Designing a minibinder for a hydrogenase maturation protease

The target is a hydrogenase maturation protease from Chloroflexota.

Target sequence: MKSEKWVVGIGNPLRGDDGAGWAVVEALAELTVGPMQTVCVHQLLPELLDTIHTAERVIFVDASVDGEPGSVMVTSIQPTPDGPASSHQLHPAVLLAMGGELYGRMPPATLITITGQDFGYQEQLSPPVQQAVAAAVCQIEKMMQAKEPVL

Starting binder sequence: GIIERLYEYLPAFVEYTLEYAEDQIRKERGFSDEEKEELRRRAEERIRREAERFLRFIERMKEREERRRRRRRR

In silico complex, binder last:
Amino acid sequence: MKSEKWVVGIGNPLRGDDGAGWAVVEALAELTVGPMQTVCVHQLLPELLDTIHTAERVIFVDASVDGEPGSVMVTSIQPTPDGPASSHQLHPAVLLAMGGELYGRMPPATLITITGQDFGYQEQLSPPVQQAVAAAVCQIEKMMQAKEPVL
Amino acid sequence: GIIERLYEYLPAFVEYTLEYAEDQIRKERGFSDEEKEELRRRAEERIRREAERFLRFIERMKEREERRRRRRRR
Repeated sequence: MKSEKWVVGIGNPLRGDDGAGWAVVEALAELTVGPMQTVCVHQLLPELLDTIHTAERVIFVDASVDGEPGSVMVTSIQPTPDGPASSHQLHPAVLLAMGGELYGRMPPATLITITGQDFGYQEQLSPPVQQAVAAAVCQIEKMMQAKEPVL
Repeated sequence: GIIERLYEYLPAFVEYTLEYAEDQIRKERGFSDEEKEELRRRAEERIRREAERFLRFIERMKEREERRRRRRRR
């Protein structure tokens, strides 16, 4: 039985472009891609570690307010016990550090952020974020294939 | 230690779940007072279920840490 690859969508789909991570995950859930598992959460909580600590890899997908709307940023995450001082939410790097303390190791993890344009009370994504969601899905599909020595 | 840090995230979860219910209310322009109260009741019920699940997770991690400490003392 193969180890599972996890994709975690983060955000609030009722707040416009803050739903970008959920939209990526929902699009991935409709595709047939190897041993991939998906989950959507409003925020990261330490109990997620039960789900992801044995994964082959984890991809987090979230919205960002930094940068140009519609930008897709891909960052390899290192565990960091002290996250951003101004953050009210658990950052993926802090979650990984907690997992390392509890389980002794954690899978490699990537953070994908999509820069939003409009975070108002609506369920629709802005046009640049709709395009970014499609791009992020392609990025994740490529990452799912990168482990196998093909060609 | 790590167990105390786990407990510290419970209030943020409660706060966020209530804010999500308020976002649903703001999104729906036509909600009656009864519909708003129902959404708030659903949020309270969800908080109870998920807080209980989170507390069980913390208890499992606490037991795991206690077993690991006993093995190291031998």

All structures and binding outcomes here are a model's predictions, not measurements.

What does M61V, in the binder's second helix, do? Predicted binding is about unchanged. M61 touches target L102 and Y103, while the shorter valine reaches only L102, so the Y103 contact seems dispensable. The starting design remains the baseline, the best so far, on which each new swap is made.

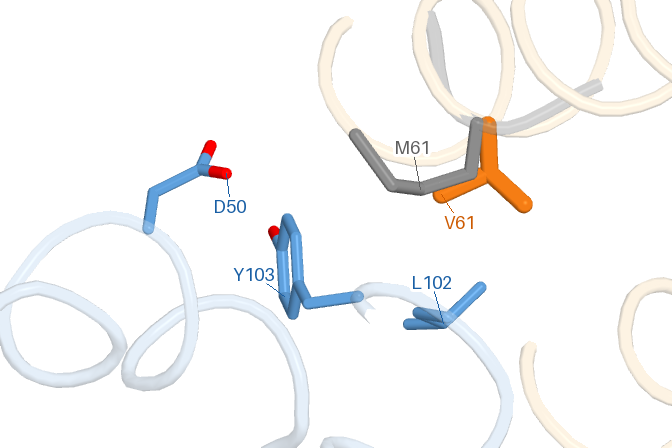
M61V is shown with the old side chain in gray, the new one in orange, and target D50, L102 and Y103 in blue. Dashes in these pictures mark polar contacts in a single prediction; only those that persist from model to model count as bonds in the text.

How does Y16F fare in the first helix? It is computed to be neutral, and the baseline stays. Either ring rests against target H42 and Q43, suggesting that the hydroxyl adds little. Binder A12 loses its backbone hydrogen bond to target Q43, and binder R53 its salt bridge to target E47, at no evident cost.

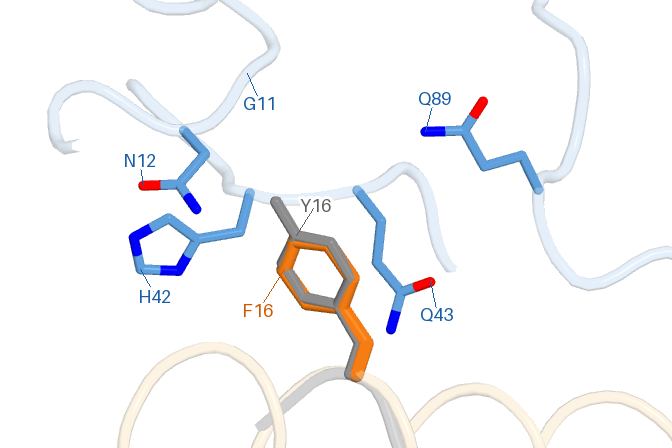
Y16F is shown with target N12, H42, Q43 and Q89.

What happens with R60A in the second helix? The swap is predicted to weaken binding and is dropped. R60 forms a salt bridge with target D50, whereas alanine makes no lasting contact. Losing that charge pair is the likely cost.

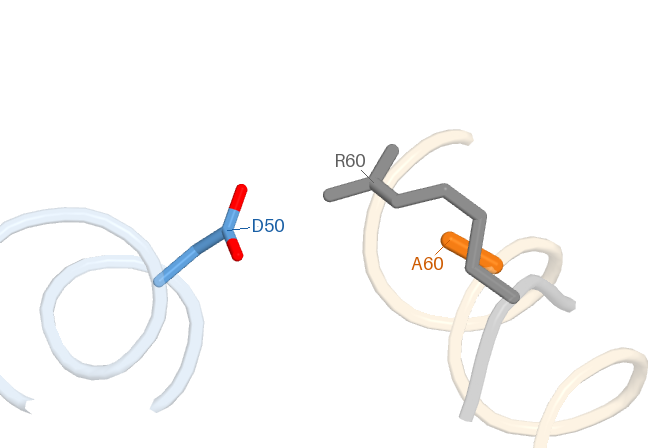
R60A is shown beside target D50.

What about R60D at the same position? It is computed to be unfavorable, so R60 stays. The model cannot place this design reliably, leaving its contacts unknown. Plausibly, aspartate both removes the salt bridge and repels the negative charge of target D50.

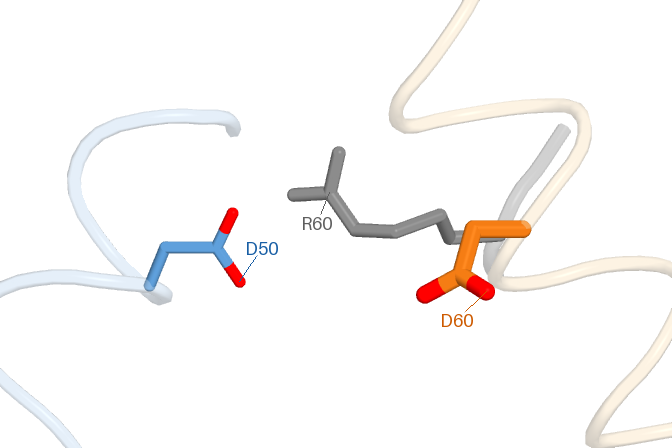
R60D, laid onto the earlier design's pose, is shown with target D50.

How does A43E, in the second helix, affect the design? It is predicted to strengthen binding and joins the baseline. Alanine has no consistent partner, but the longer, polar glutamate hydrogen-bonds to N12 in a target loop. The binder also settles differently. Its Y9 gives up target P46 and M98 and hydrogen-bonds to the backbone of target H88 and L90, while its F13 meets target Q43 and its A12 loses the bond to that residue. The gain may reflect this rearrangement as well as the glutamate's own bond.

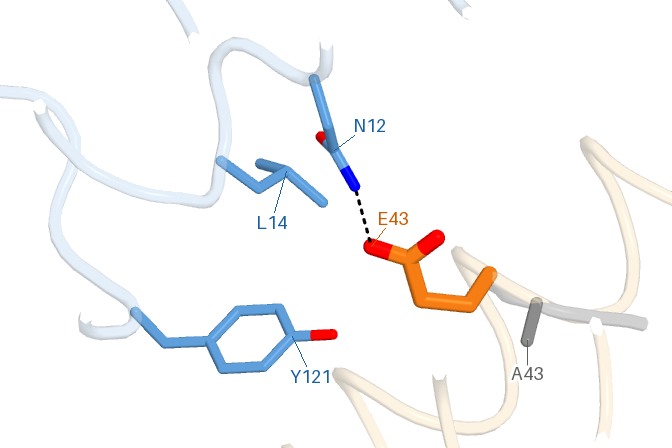
A43E is shown with target N12, L14 and Y121, with the old binder laid onto the new pose.

What comes of Y9H/F57M, one swap in each helix? The pair is predicted to weaken binding greatly and is discarded. H9 still touches target L90 but lacks the tyrosine's backbone hydrogen bonds. M57 keeps target P46 and picks up M98, but loses the phenylalanine's contacts with E47, D50 and L102. The binder moves, and its R5 loses a salt bridge to target E101. The larger rings may fill these sites better, though neither swap can be blamed separately.

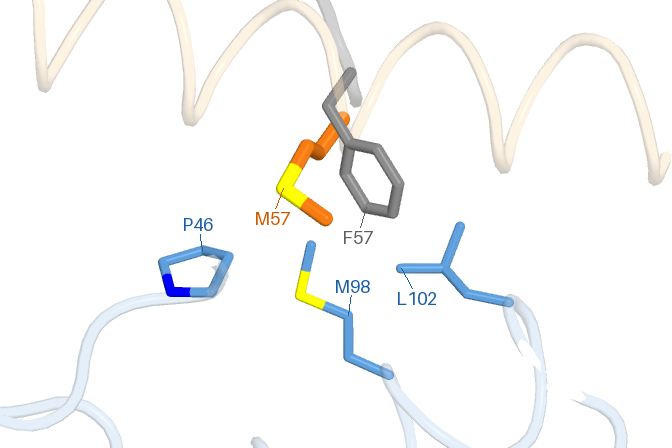
F57M is shown with target P46, M98 and L102, with the old binder laid onto the new pose.

Does E43L change the picture? It is computed to be unfavorable, and the baseline keeps E43. Leucine cannot make the side-chain hydrogen bond to target N12 and finds no stable contact instead. The binder repositions, and its Y9 returns to target M98, releasing the backbone of H88 and L90. A side chain larger than alanine is apparently not enough.

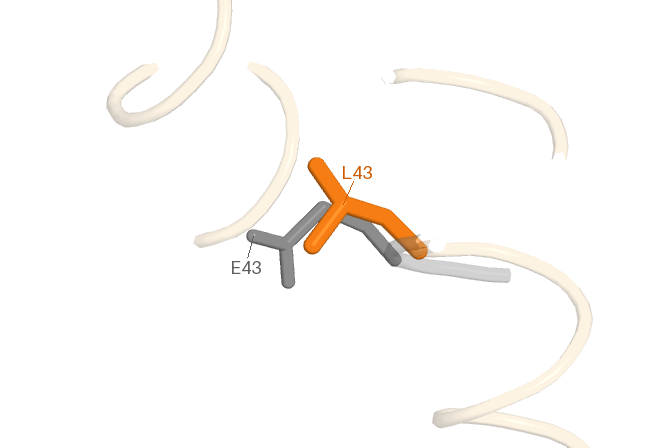
E43L is shown with the old binder laid onto the new pose and no target residue near enough to draw.

What does L6V do in the first helix? It is predicted to weaken binding sharply, so L6 stays. Valine touches target P46 and M98 just as leucine does, so the local contacts do not explain the drop. Farther away, binder Y20 loses a hydrogen bond to target R15, and binder Q24 parts from target Y121. Valine is shorter and less suited to a helix, which may loosen the fit.

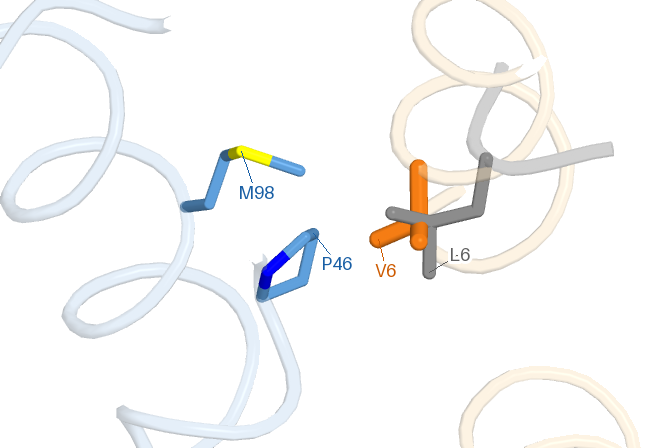
L6V is shown with target P46 and M98.

And E43Y, back in the second helix? This swap is computed to be unfavorable and is set aside. Tyrosine loses the bond to target N12 and gains no regular partner. Binder Y9 again lets go of the target backbone, and binder Y20 loses its bond to target R15. Beside alanine and leucine, this result suggests that the site prefers glutamate's particular reach and carboxylate over bulk or a hydroxyl.

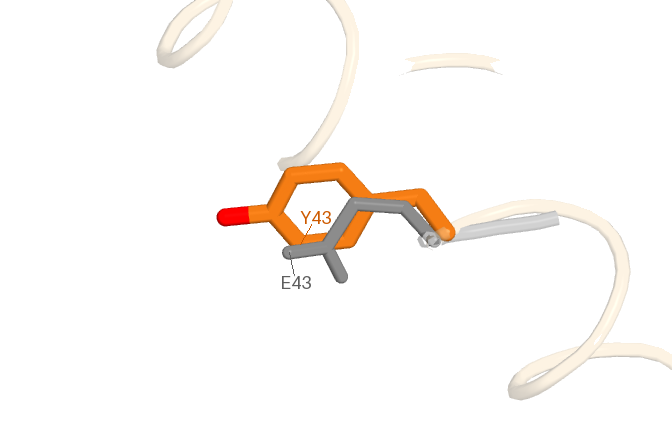
E43Y is shown with the old binder laid onto the new pose and no target residue within drawing range.

How does the design respond to F54L in the second helix? The swap is computed to be favorable and enters the baseline. F54 lies against target L45 and P46, while leucine keeps only P46. Binder Y9 now reaches L45 and P46 itself, although it loses its bond to the backbone of target L90, and binder L6 leaves target M98. The smaller side chain may make room for the ring at position 9 on this hydrophobic patch.

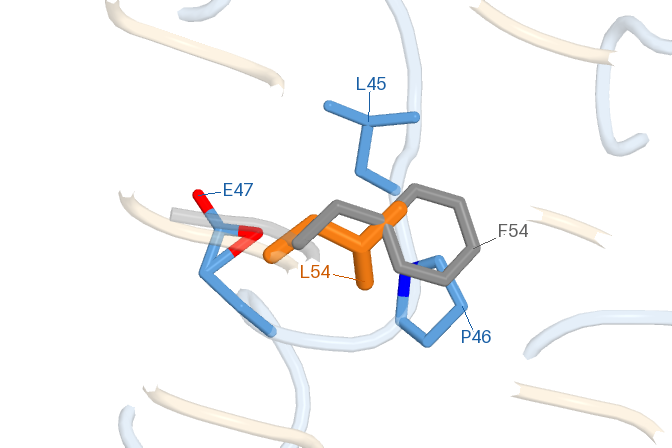
F54L is shown with target L45, P46 and E47.

What follows from L6M/Y9F, both in the first helix? Together they are predicted to strengthen binding, and both are carried forward. Where L6 touches only target P46, the longer, flexible methionine also reaches M98 and L102. F9 keeps the tyrosine's contacts with target L45, P46 and L90 and adds the loop residues S87, H88 and Q89. Without a hydroxyl, the ring may nestle closer to that loop. Both positions cover more surface, and the credit cannot be divided between them.

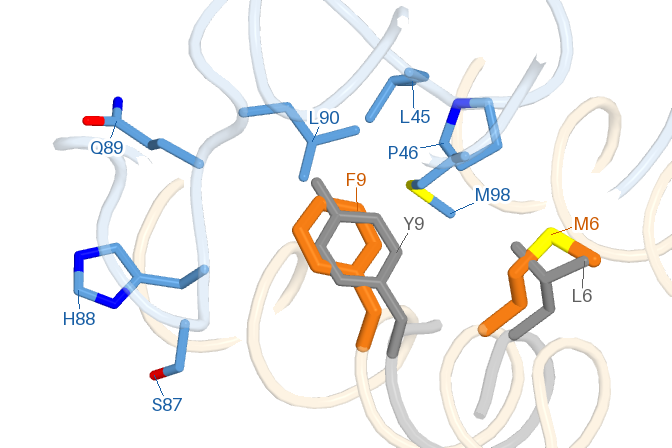
L6M/Y9F is shown with target L45, P46, S87, H88, Q89, L90 and M98.

What is the effect of E65Y, late in the second helix? Predicted binding stays about level, and the swap is not kept. Neither glutamate nor tyrosine engages the target persistently, which fits a position outside the main interface.

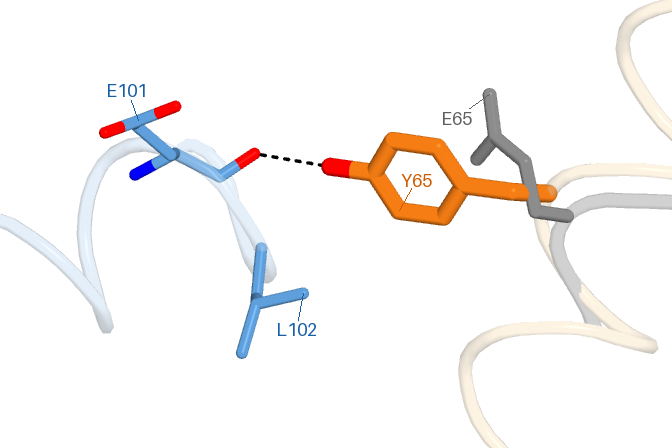
E65Y is shown with target E101 and L102.

What if a first-helix swap accompanies it, as Q24L/E65Y? This design is computed to be highly unfavorable, and the baseline stands. Q24 lies against target R15 and hydrogen-bonds to it, whereas leucine touches target L14 instead. The binder sits differently, with its Y65 against target L102, its Y20 no longer bonded to R15, and its F9 away from target S87. Since E65Y alone is neutral, suspicion falls on Q24L.

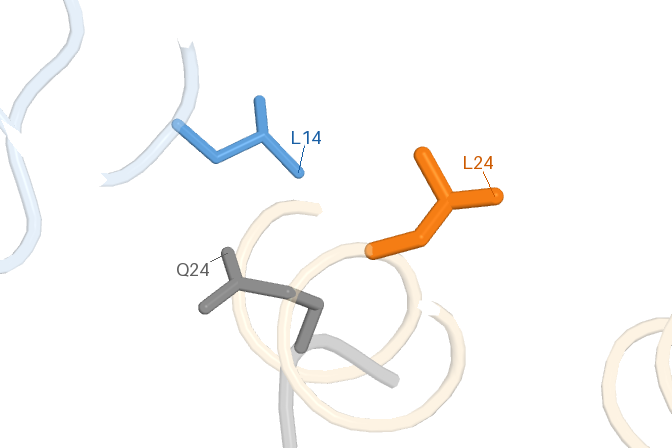
Q24L is shown with target L14, with the old binder laid onto the new pose.

What does Q24L do by itself? It is predicted to weaken binding greatly even without E65Y, so Q24 stays. Here leucine remains against target R15 but cannot hydrogen-bond to it. Binder Y20 also loses its bond to R15, binder E28 its bond to the backbone of target Y121, and binder F9 its contact with target S87. The glutamine amide seems to hold together a polar network that nonpolar contact cannot replace.

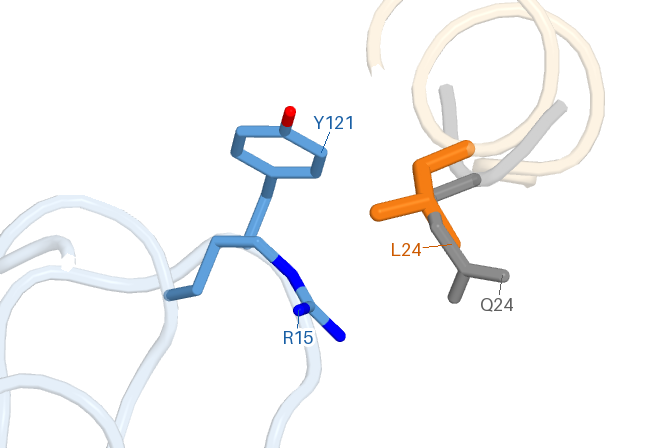
Q24L is shown with target R15 and Y121.

How does F31Y/E65Y fare, with position 31 in the loop between the binder's helices? It is computed to be neutral, and neither swap is adopted. Y31 keeps the ring contact with target Y121 and adds a hydrogen bond to its backbone, while Y65 stays free of the target. The new bond may merely repay the cost of taking the hydroxyl out of water.

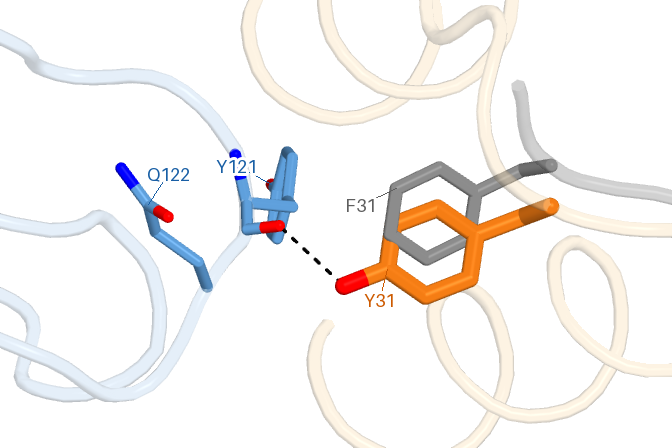
F31Y is shown with target Y121 and Q122.

What does R60K do in the second helix? It leaves predicted binding about the same, and the baseline keeps arginine. Lysine preserves the salt bridge to target D50. Given the results for alanine and aspartate, positive charge appears to matter more here than the exact shape of the side chain.

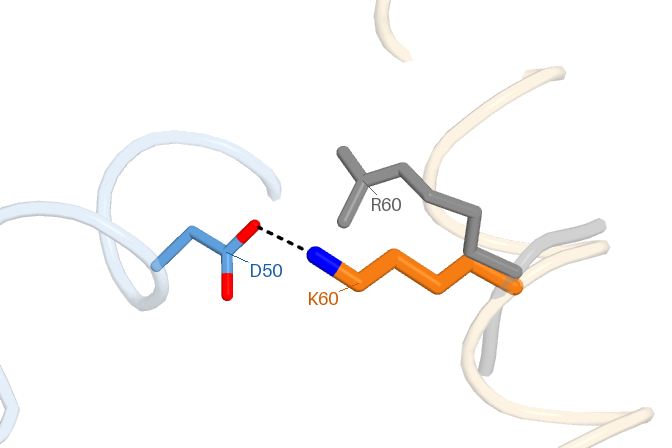
R60K is shown beside target D50.

The best design overall carries L6M/Y9F/A43E/F54L. It is predicted to bind far more strongly than the starting design, and its interface is modelled with confidence.

Final binder sequence: GIIERMYEFLPAFVEYTLEYAEDQIRKERGFSDEEKEELRRREEERIRREAERLLRFIERMKEREERRRRRRRR

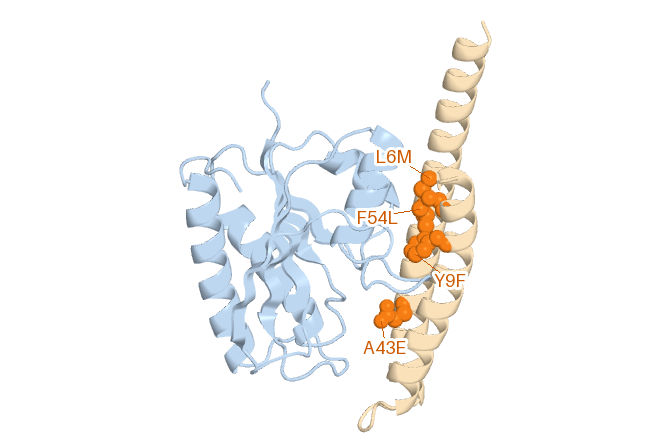
The whole final complex is shown with the target in pale blue, the binder in pale orange, and the side chains that differ from the start as orange spheres.

What does this target want from a binder? The predictions favor hydrophobic cover over target L45, P46, L90, M98 and L102. Binder M6 and F9, tested as a pair, supply it alongside F57, and leucine suits position 54 better than phenylalanine. They also favor specific polar partners: glutamine at binder position 24 for target R15, glutamate at 43 for target N12 and, in the final complex, Y121, and arginine or lysine at 60 for target D50.

The predictions argue against valine at binder position 6, leucine at 24, alanine, leucine or tyrosine at 43, alanine or aspartate at 60, and the combination Y9H/F57M. The swaps tried at 16, 31, 61 and 65 make little difference, so the computed preference is for a well-fitted hydrophobic patch with the polar links at 24, 43 and 60 intact.